# Mutating a minibinder against a gammaproteobacterial thioesterase

The target was a predicted thioesterase from Gammaproteobacteria, or possibly one domain of it.

Target sequence: MSHVNECPIRVYIEDTDAGGIVFYANYLRFMERGRTEWLRDLNLQQGELLAQGVQLVVSRLECRYLRPAMLDDPLVVETSVTACQRTRITFTQRVLKDGECLCEGQVHVACISADTQRPMRLPDHFQAAVAPSA

Starting binder sequence: MKLIIEAMKKEGWILIRIYADVGVNFEKNPIIHKYFKKLFKAESDEEFERLMKEMLEELVEWFLKNGFDVEAEYEKIGDINRLTFKLVRR

Folding the sequences together gives this model.
Amino acid sequence: MSHVNECPIRVYIEDTDAGGIVFYANYLRFMERGRTEWLRDLNLQQGELLAQGVQLVVSRLECRYLRPAMLDDPLVVETSVTACQRTRITFTQRVLKDGECLCEGQVHVACISADTQRPMRLPDHFQAAVAPSA
Amino acid sequence: MKLIIEAMKKEGWILIRIYADVGVNFEKNPIIHKYFKKLFKAESDEEFERLMKEMLEELVEWFLKNGFDVEAEYEKIGDINRLTFKLVRR
């Protein structure tokens, strides 16, 4: 059973348009925080990866946008890893309000060398930690 | 470098798929964010399609201003609106 992180997010006025509706772009930011916290649960910090010359970048996104989030909504970003390959991690993520899914999707994250900007392997201990159990 | 944006209007929700070569930072692109907001609010298939074509035009202009030569194509495949951008850094 793969690890799941639940990341609480409070929608603030800076996240919304004039009508109190969350800007579409901020779902992506909320999901990015969820991925960061998912990695942190496993004692993996992106700052440490960057210091080792490794960057994680989103290369593919598929999302279903079901309902808008509103100002003051208490949200939870649910994050899990459903695949891990030599140079790529696939996250499955949902943005929930009171258990109701507002946005759900898959996020493919490529591992790249900060120096060359080309795909590279995840460090072995990182890959071992993030890979789903067989 | 390639960027592909696909979007489909559904009853009460939208599907968005983005495929990007490394070096194309779509997550922070202001034109993409502007239009995803508009697409979510579109009330008809005709409006949705018009917005996709407008987004193509604005993204081409954005890429030209930001140092790329660009070839772009809109196509409709069933219910999928697809924008394809072929980018070459100048």
């Amino acid at each position: 059973m793969s690890h799941v992180n639940e990341c609480p997010i409070r929608v603030y006025i800076e996240d919304t348009d004039a009508g109190g509706i969350v800007f579409y772009a901020n779902y992506l930011r909320f999901m990015e925080r969820g991925r960061t916290e998912w990695l942190r649960d496993l004692n993996l910090q992106q700052g440490e990866l960057l210091a080792q010359g490794v960057q994680l970048v989103v290369s593919r996104l598929e999302c279903r946008y079901l309902r808008p989030a509103m100002l003051d909504d208490p949200l939870v970003v649910e994050t899990s890893v459903t695949a891990c390959q030599r140079t790529r991690i696939t996250f499955t993520q949902r943005v929930l309000k009171d258990g109701e899914c507002l946005c759900e999707g898959q996020v493919h994250v490529a591992c790249i060398s900060a120096d060359t900007q080309r795909p590279m392997r995840l460090p072995d201990h990182f890959q071992a930690a993030v890979a789903p159990s067989a | 470098m390639k960027l592909i944006i696909e979007a489909m209007k559904k009853e009460g929700w939208i599907l968005i798929r983005i495929y990007a070569d490394v070096g194309v930072n779509f997550e922070k692109n202001p034109i993409i964010h502007k239009y995803f907001k508009k697409l979510f609010k579109a009330e008809s298939d005709e409006e949705f399609e018009r917005l996709m074509k407008e987004m193509l035009e604005e993204l081409v202009e954005w890429f030209l201003k930001n140092g790329f030569d660009v070839e772009a194509e809109y196509e409709k495949i069933g219910d999928i609106n697809r924008l394809t951008f072929k980018l070459v850094r100048r």

All structures and binding effects described here were inferred by computation, and none was observed in an experiment.

1. The first design combined the binder mutations Ala20Glu, Asn29Asp and Leu64Glu. Ala20, in the loop after the second strand, formed a backbone hydrogen bond with target Ser59, while Asn29 in the first helix and Leu64 in the second had no lasting contact with the target. Given these mutations, predicted binding rose. Glu20 kept the backbone bond, Asp29 settled against target Tyr24, and Glu64 stayed clear of the interface. Elsewhere, binder Leu15 gained contact with target Cys63 and Arg64, and binder Arg17 came near the like-charged target Arg60. Binder Trp13, Val22 and Phe26 lost touch with target Leu66, Ile112 and Val58, respectively. The new contact at position 29 may have helped, but no single mutation could be credited. This became the working design.

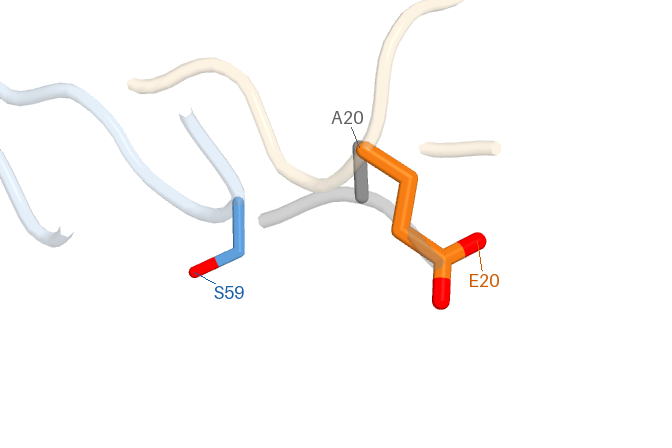
Ala20Glu beside target Ser59, with the old side chain in gray, the new one in orange and the target in blue. Only one of the repeated predictions is pictured each time, with dashes for its possible hydrogen bonds; some don't hold up in repeat predictions, and the text doesn't count them.

2. The next design added Lys9Arg and Leu15Thr. Lys9 lay in a loop off the interface, and Leu15, on the second strand, rested against target Glu62, Cys63 and Arg64. Introducing the pair raised predicted binding. Arg9 remained out of contact, whereas Thr15 stayed against Glu62 and formed a hydrogen bond with Arg64. Binder Arg17 also no longer sat close to target Arg60. A small hydroxyl-bearing side chain plausibly suited these charged neighbors, although its effect was not separated from that of Arg9. Both mutations entered the working design.

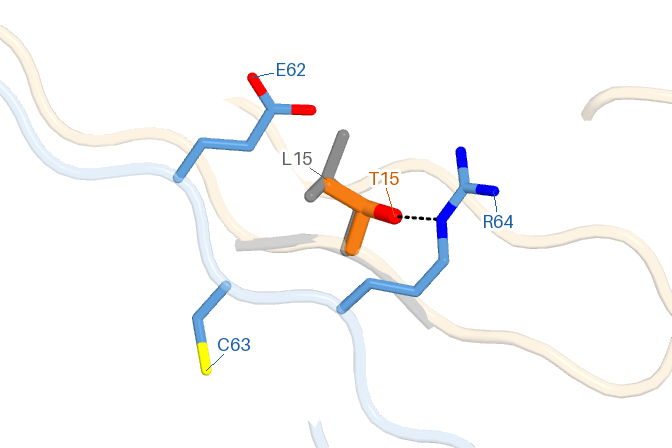
Leu15Thr with target Glu62, Cys63 and Arg64.

3. Tyr19Thr replaced an aromatic residue at the end of the binder's second strand, where it lay against target Arg60. After this mutation, the computed affinity was much lower. Thr19 still touched Arg60, so the contacts alone did not explain the drop. A tyrosine ring can cover more of an arginine side chain than threonine can, which may have mattered in this particular design. Tyr19 was retained.

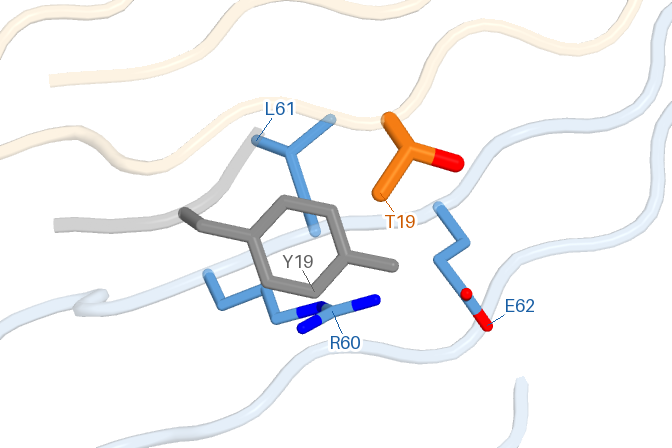
Tyr19Thr with target Arg60, Leu61 and Glu62, the old binder laid onto the new pose.

4. Arg9Pro, Thr15Ile and Ala72Gly were made together. Of the original residues, only Thr15 met the target, touching Glu62 and hydrogen bonding to Arg64; Arg9 lay in its loop and Ala72 in the third strand. With these three mutations, modelled binding dropped sharply. Ile15 touched both target residues but could not make the hydrogen bond, and Pro9 and Gly72 made no contacts. Binder Tyr19 gained a hydrogen bond to target Arg60, and binder Arg17 again approached that positive charge. Proline restricts the backbone and glycine tends to destabilize strands, so the damage may have been to the binder's own fold. The working design was unchanged.

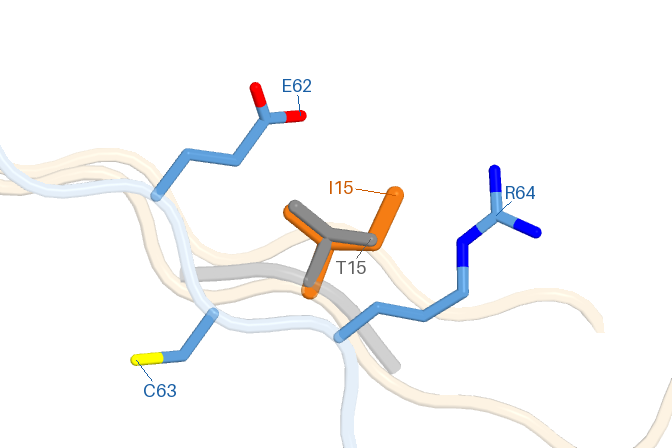
Thr15Ile with target Glu62, Cys63 and Arg64.

5. Ile16Leu altered the middle of the second strand, where Ile16 formed a backbone hydrogen bond with target Cys63 and lay against target Tyr24 and Tyr65. Introducing leucine left predicted binding essentially intact. Leu16 preserved the backbone bond and the Tyr24 contact but lost Tyr65, and binder Ile18 lost contact with target Leu61. A hydrophobic residue of the same size was apparently an adequate substitute, but it offered no advantage and was not adopted.

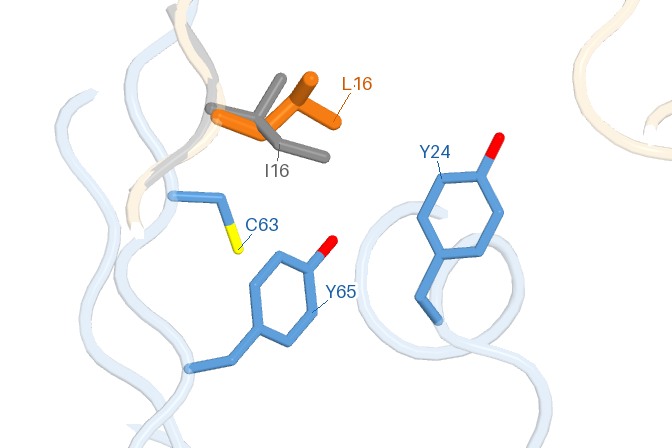
Ile16Leu with target Tyr24, Cys63 and Tyr65.

6. His33Val changed a residue in the binder's first helix that hydrogen bonded to target Asp17 and nestled against that residue, Ile21 and Phe23. After the mutation, the expected affinity was far lower. The variant could not be placed on the target with confidence, so no new contacts could be assigned. Histidine offers both a flat ring and a polar nitrogen, and valine has neither, which probably left this partly charged, partly hydrophobic target loop without a suitable partner. His33 was kept.

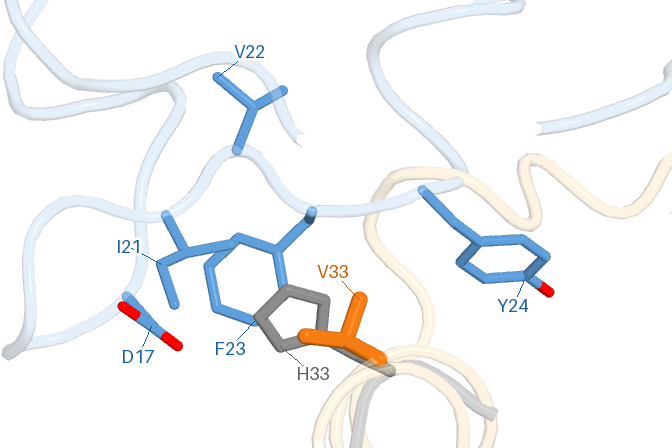
His33Val with target Asp17, Ile21, Val22, Phe23 and Tyr24, the variant laid onto the earlier design's pose.

7. Asn25Leu was made early in the first helix, at a residue that did not consistently reach the target. Given this mutation, computed binding rose. Leu25 made no lasting contact either, and binder Ile18 lost its side-chain contact with target Leu61, so the contacts did not account for the gain. Leucine favors helices more than asparagine does and may have steadied this part of the binder. The mutation was carried into the working design.

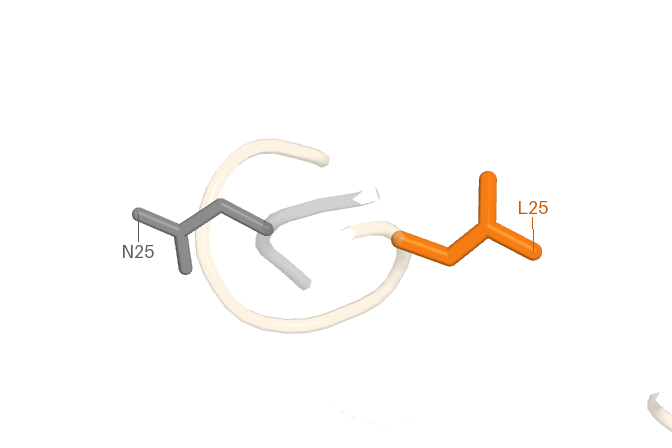
Asn25Leu, with no target residue near enough to be drawn.

8. Lys28Ile lay about one turn farther along the same helix, where Lys28 was likewise out of contact with the target. Introducing isoleucine raised predicted binding. Ile28 did not itself engage the target, but binder Leu25 now met target Leu28, binder Phe26 reached target Arg29, and binder Ile18 regained target Leu61. Binder His33 gave up a hydrogen bond to the backbone of target Tyr24. The benefit thus seemed indirect, perhaps a closer seating of the binder's helix against the target's. This became the working design.

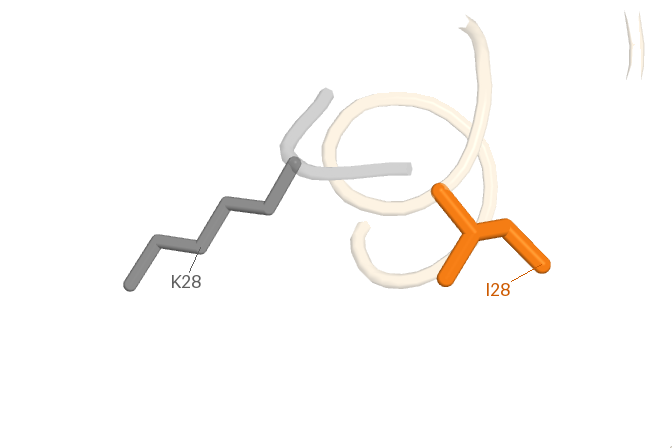
Lys28Ile, the old binder laid onto the new pose, with no target residue near enough to be drawn.

9. Val22Lys placed a charge at the start of the first helix, where Val22 touched the hydrophobic target residues Val58 and Leu61. After this mutation, the modelled affinity was about the same. Lys22 maintained neither contact, which suggested that they contributed little and that the flexible side chain could turn toward solvent. The working design kept valine.

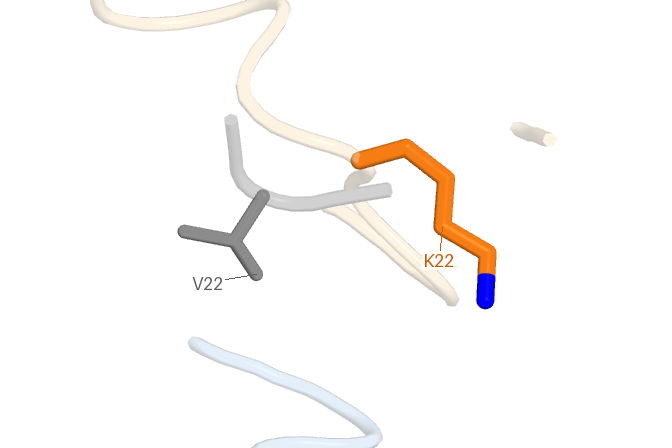
Val22Lys, the old binder laid onto the new pose, with no target residue near enough to be drawn.

10. Phe26Val shortened a side chain in the first helix that lay across target Ala25, Leu28 and Arg29. With valine there, predicted binding stayed roughly level. Val26 only grazed Ala25 and Arg29 and did not reach Leu28. Although the ring had looked well placed, it was apparently dispensable. The mutation was not carried forward.

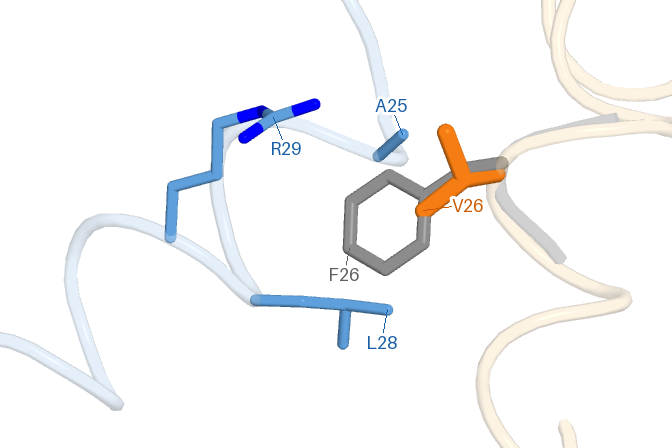
Phe26Val with target Ala25, Leu28 and Arg29.

11. Thr15Ile and Tyr19Thr were combined on the second strand. Thr15 had touched target Glu62 and hydrogen bonded to target Arg64, and Tyr19 had rested on target Arg60. Introducing both left computed binding about where it was. Ile15 touched only Arg64, without a hydrogen bond, and Thr19 still met Arg60. Each mutation had appeared in a much poorer design, Tyr19Thr alone in design 3 and Thr15Ile in design 4. Leu25 and Ile28, acquired since then, may have made the interface more forgiving, or the two strand mutations may have compensated for each other. Neither the hydroxyl at 15 nor the ring at 19 was therefore an absolute requirement. The working design stood.

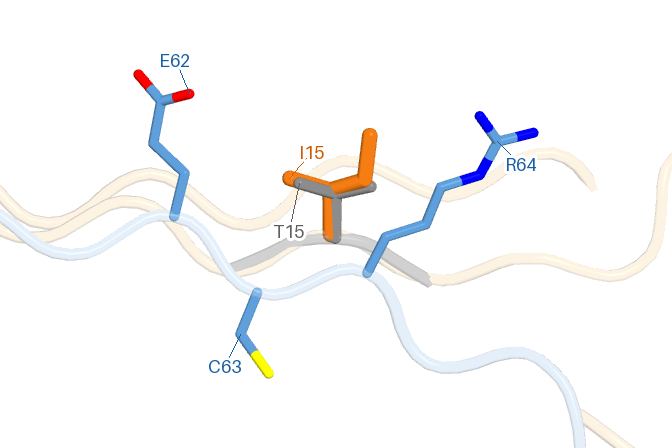
Thr15Ile with target Glu62, Cys63 and Arg64.

12. Phe26Met returned to the helix position facing target Ala25, Leu28 and Arg29. After this mutation, the expected affinity was essentially unchanged. Met26 reproduced the contacts of the ring, as a long, flexible hydrophobic side chain often can. Together with the valine variant, this indicated a tolerance for nonpolar residues of quite different sizes. Phe26 remained in place.

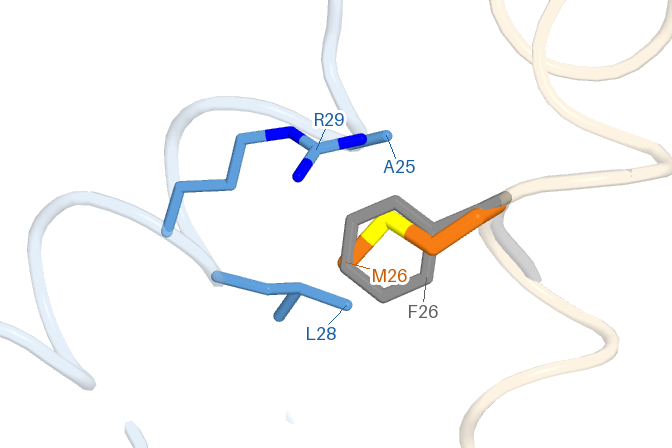
Phe26Met with target Ala25, Leu28 and Arg29.

13. Thr15Leu, Glu20Gly and Leu56Phe were introduced together. Thr15 had engaged target Glu62 and Arg64, Glu20 had formed the backbone bond with target Ser59, and Leu56 lay off the interface in the second helix. Given these mutations, predicted binding fell steeply. Leu15 touched only Glu62, Gly20 kept the backbone bond, and Phe56 made no target contact. Binder Trp13 gained target Leu66, while binder Val22 and Leu25 lost target Leu61 and Leu28, respectively. Because design 11 had tolerated losing the hydrogen bond at position 15, that loss seemed an insufficient explanation. A looser loop at Gly20 or crowding within the binder by Phe56 might have contributed. All three mutations were discarded.

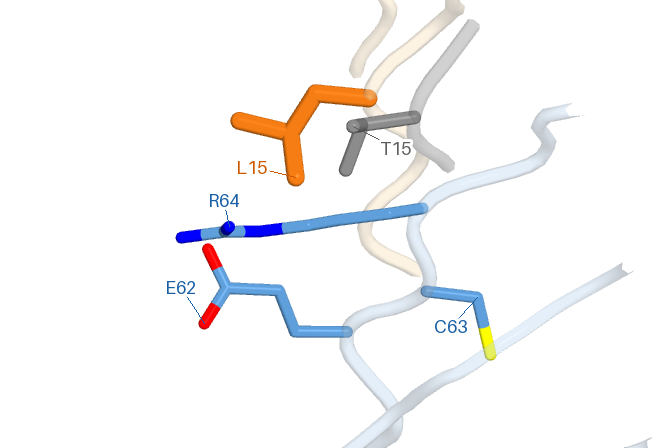
Thr15Leu with target Glu62, Cys63 and Arg64.

14. Ile16Lys, His33Arg and Phe40Tyr changed the second strand and first helix at once. Ile16 had paired with the backbone of target Cys63 and touched Tyr65. His33 had hydrogen bonded to target Asp17 amid Ile21, Phe23 and Tyr24, and Phe40 had lain against target Tyr24, Tyr65 and Leu66. Introducing the three greatly lowered modelled binding. The binder shifted on the target, leaving Lys16 against Glu62 with no bond to Cys63, Arg33 against Phe23 alone, and Tyr40 against Ile21. Binder Trp13 and Thr15 lost their interactions with target Arg64, as did binder Ile18 with target Leu61. Added charge and polarity probably disrupted a largely aromatic patch, though the blame could not be apportioned. The working design was retained.

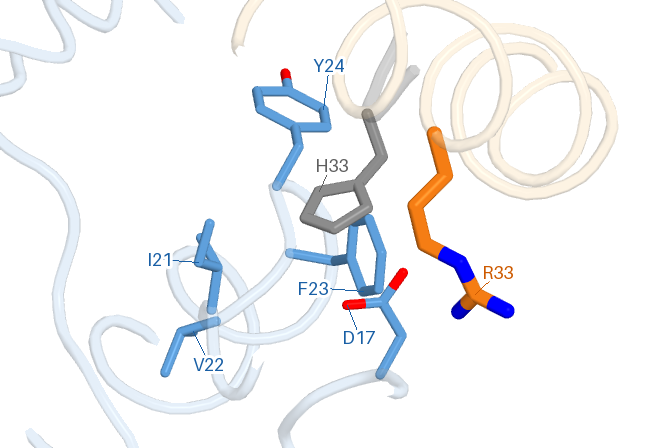
His33Arg with target Asp17, Ile21, Val22, Phe23 and Tyr24.

15. Ile14Glu affected a residue of the second strand whose backbone hydrogen bonded to target Tyr65. After this mutation, the computed affinity was lower. Glu14 kept the backbone bond, but binder Phe40 lost contact with target Tyr24 and Tyr65. Isoleucine may have supported the neighboring hydrophobic cluster in a way that a carboxylate could not. Ile14 was kept.

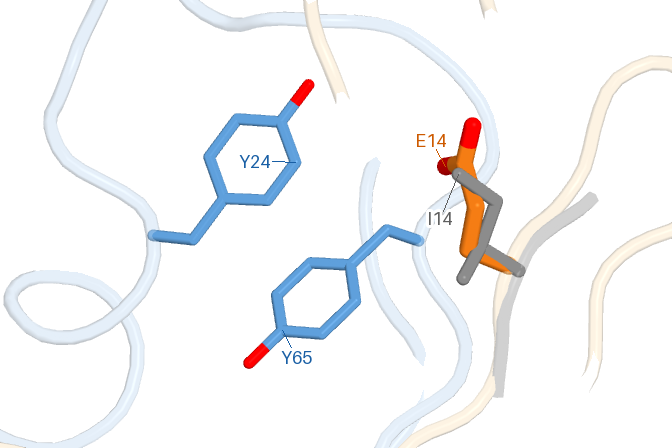
Ile14Glu with target Tyr24 and Tyr65.

16. Ile18Met lay farther along that strand, where Ile18 met target Leu61 through both its side chain and a backbone hydrogen bond. With methionine there, predicted binding stayed about level. The backbone bond survived, while the side-chain contact disappeared, as did the salt bridge between binder Arg17 and target Glu62. Strand pairing seemed to matter more here than either lost interaction. The mutation was not adopted.

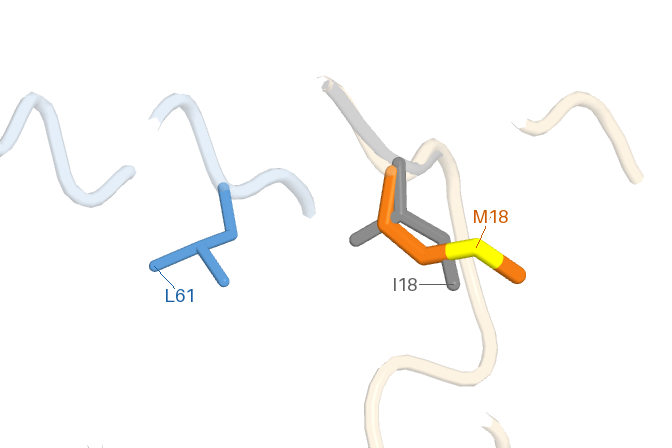
Ile18Met with target Leu61.

17. Gly12Asn added a side chain at the beginning of the second strand, where Gly12 only brushed target Tyr65 and Leu66. Introducing asparagine left expected binding much as before. Asn12 touched the same residues just as lightly, and binder Arg17 again lost its salt bridge to target Glu62. This edge of the interface appeared to have room for a small polar residue without rewarding it. The working design kept glycine.

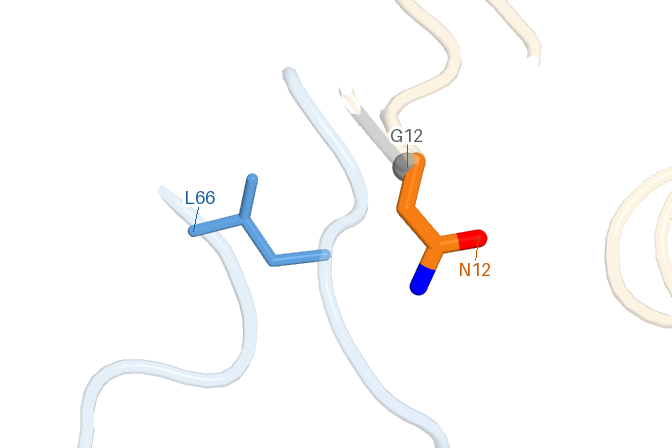
Gly12Asn with target Leu66.

18. Val88Lys changed a residue in the binder's fourth strand that lay off the interface. After this mutation, the predicted affinity was about the same. Lys88 also stayed clear of the target, consistent with a position that had little bearing on recognition. The mutation was not carried forward.

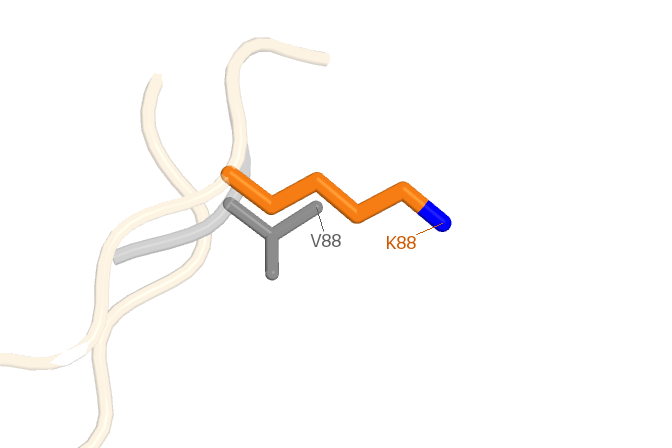
Val88Lys, with no target residue near enough to be drawn.

The best design overall was design 8, which carried Lys9Arg, Leu15Thr, Ala20Glu, Asn25Leu, Lys28Ile, Asn29Asp and Leu64Glu. It was predicted to bind far better than the starting binder, and its interface was modelled with confidence.

Final binder sequence: MKLIIEAMRKEGWITIRIYEDVGVLFEIDPIIHKYFKKLFKAESDEEFERLMKEMLEELVEWFEKNGFDVEAEYEKIGDINRLTFKLVRR

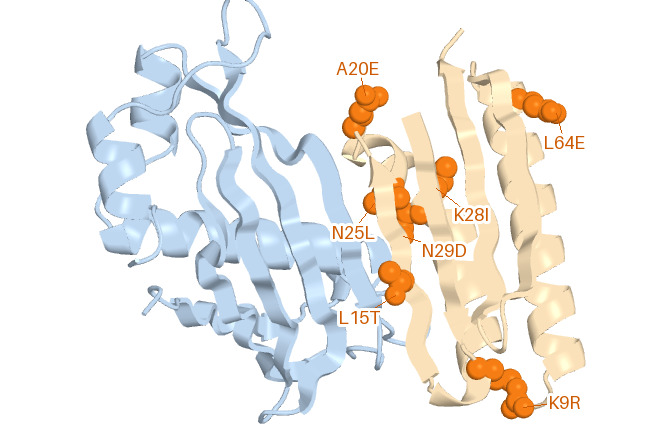
The whole final complex, with the target in pale blue, the binder in pale orange and the side chains that differ from the start as orange spheres.

Against this target, the predictions favored a binder that paired a strand with the target's own, through backbone bonds from binder positions 14, 16, 18 and 20 to target Tyr65, Cys63, Leu61 and Ser59. Hydrophobic side chains suited the first three, with isoleucine preferred to glutamate at 14, leucine acceptable at 16 and methionine at 18. Facing the charged target residues Arg60, Glu62 and Arg64, Thr15 and Tyr19 were the safest choices, although their value depended on the rest of the design.

On the first helix, the predictions favored histidine at 33, against target Asp17, Ile21, Phe23 and Tyr24. Binder Phe36 and Phe40 supplied rings for target Tyr24 and Tyr65, and Lys37 a salt bridge to target Asp17, though none was tested alone. Leucine at 25 and isoleucine at 28 each improved predicted binding, apparently indirectly, while positions 12, 22, 26 and 88 tolerated the substitutions tried. The changes to avoid were replacing His33 and putting charge into the hydrophobic side of the strand, at 14 and probably 16. New prolines, glycines or bulky residues in the binder's framework also warranted caution, since they appeared only in combinations with much weaker predicted binding.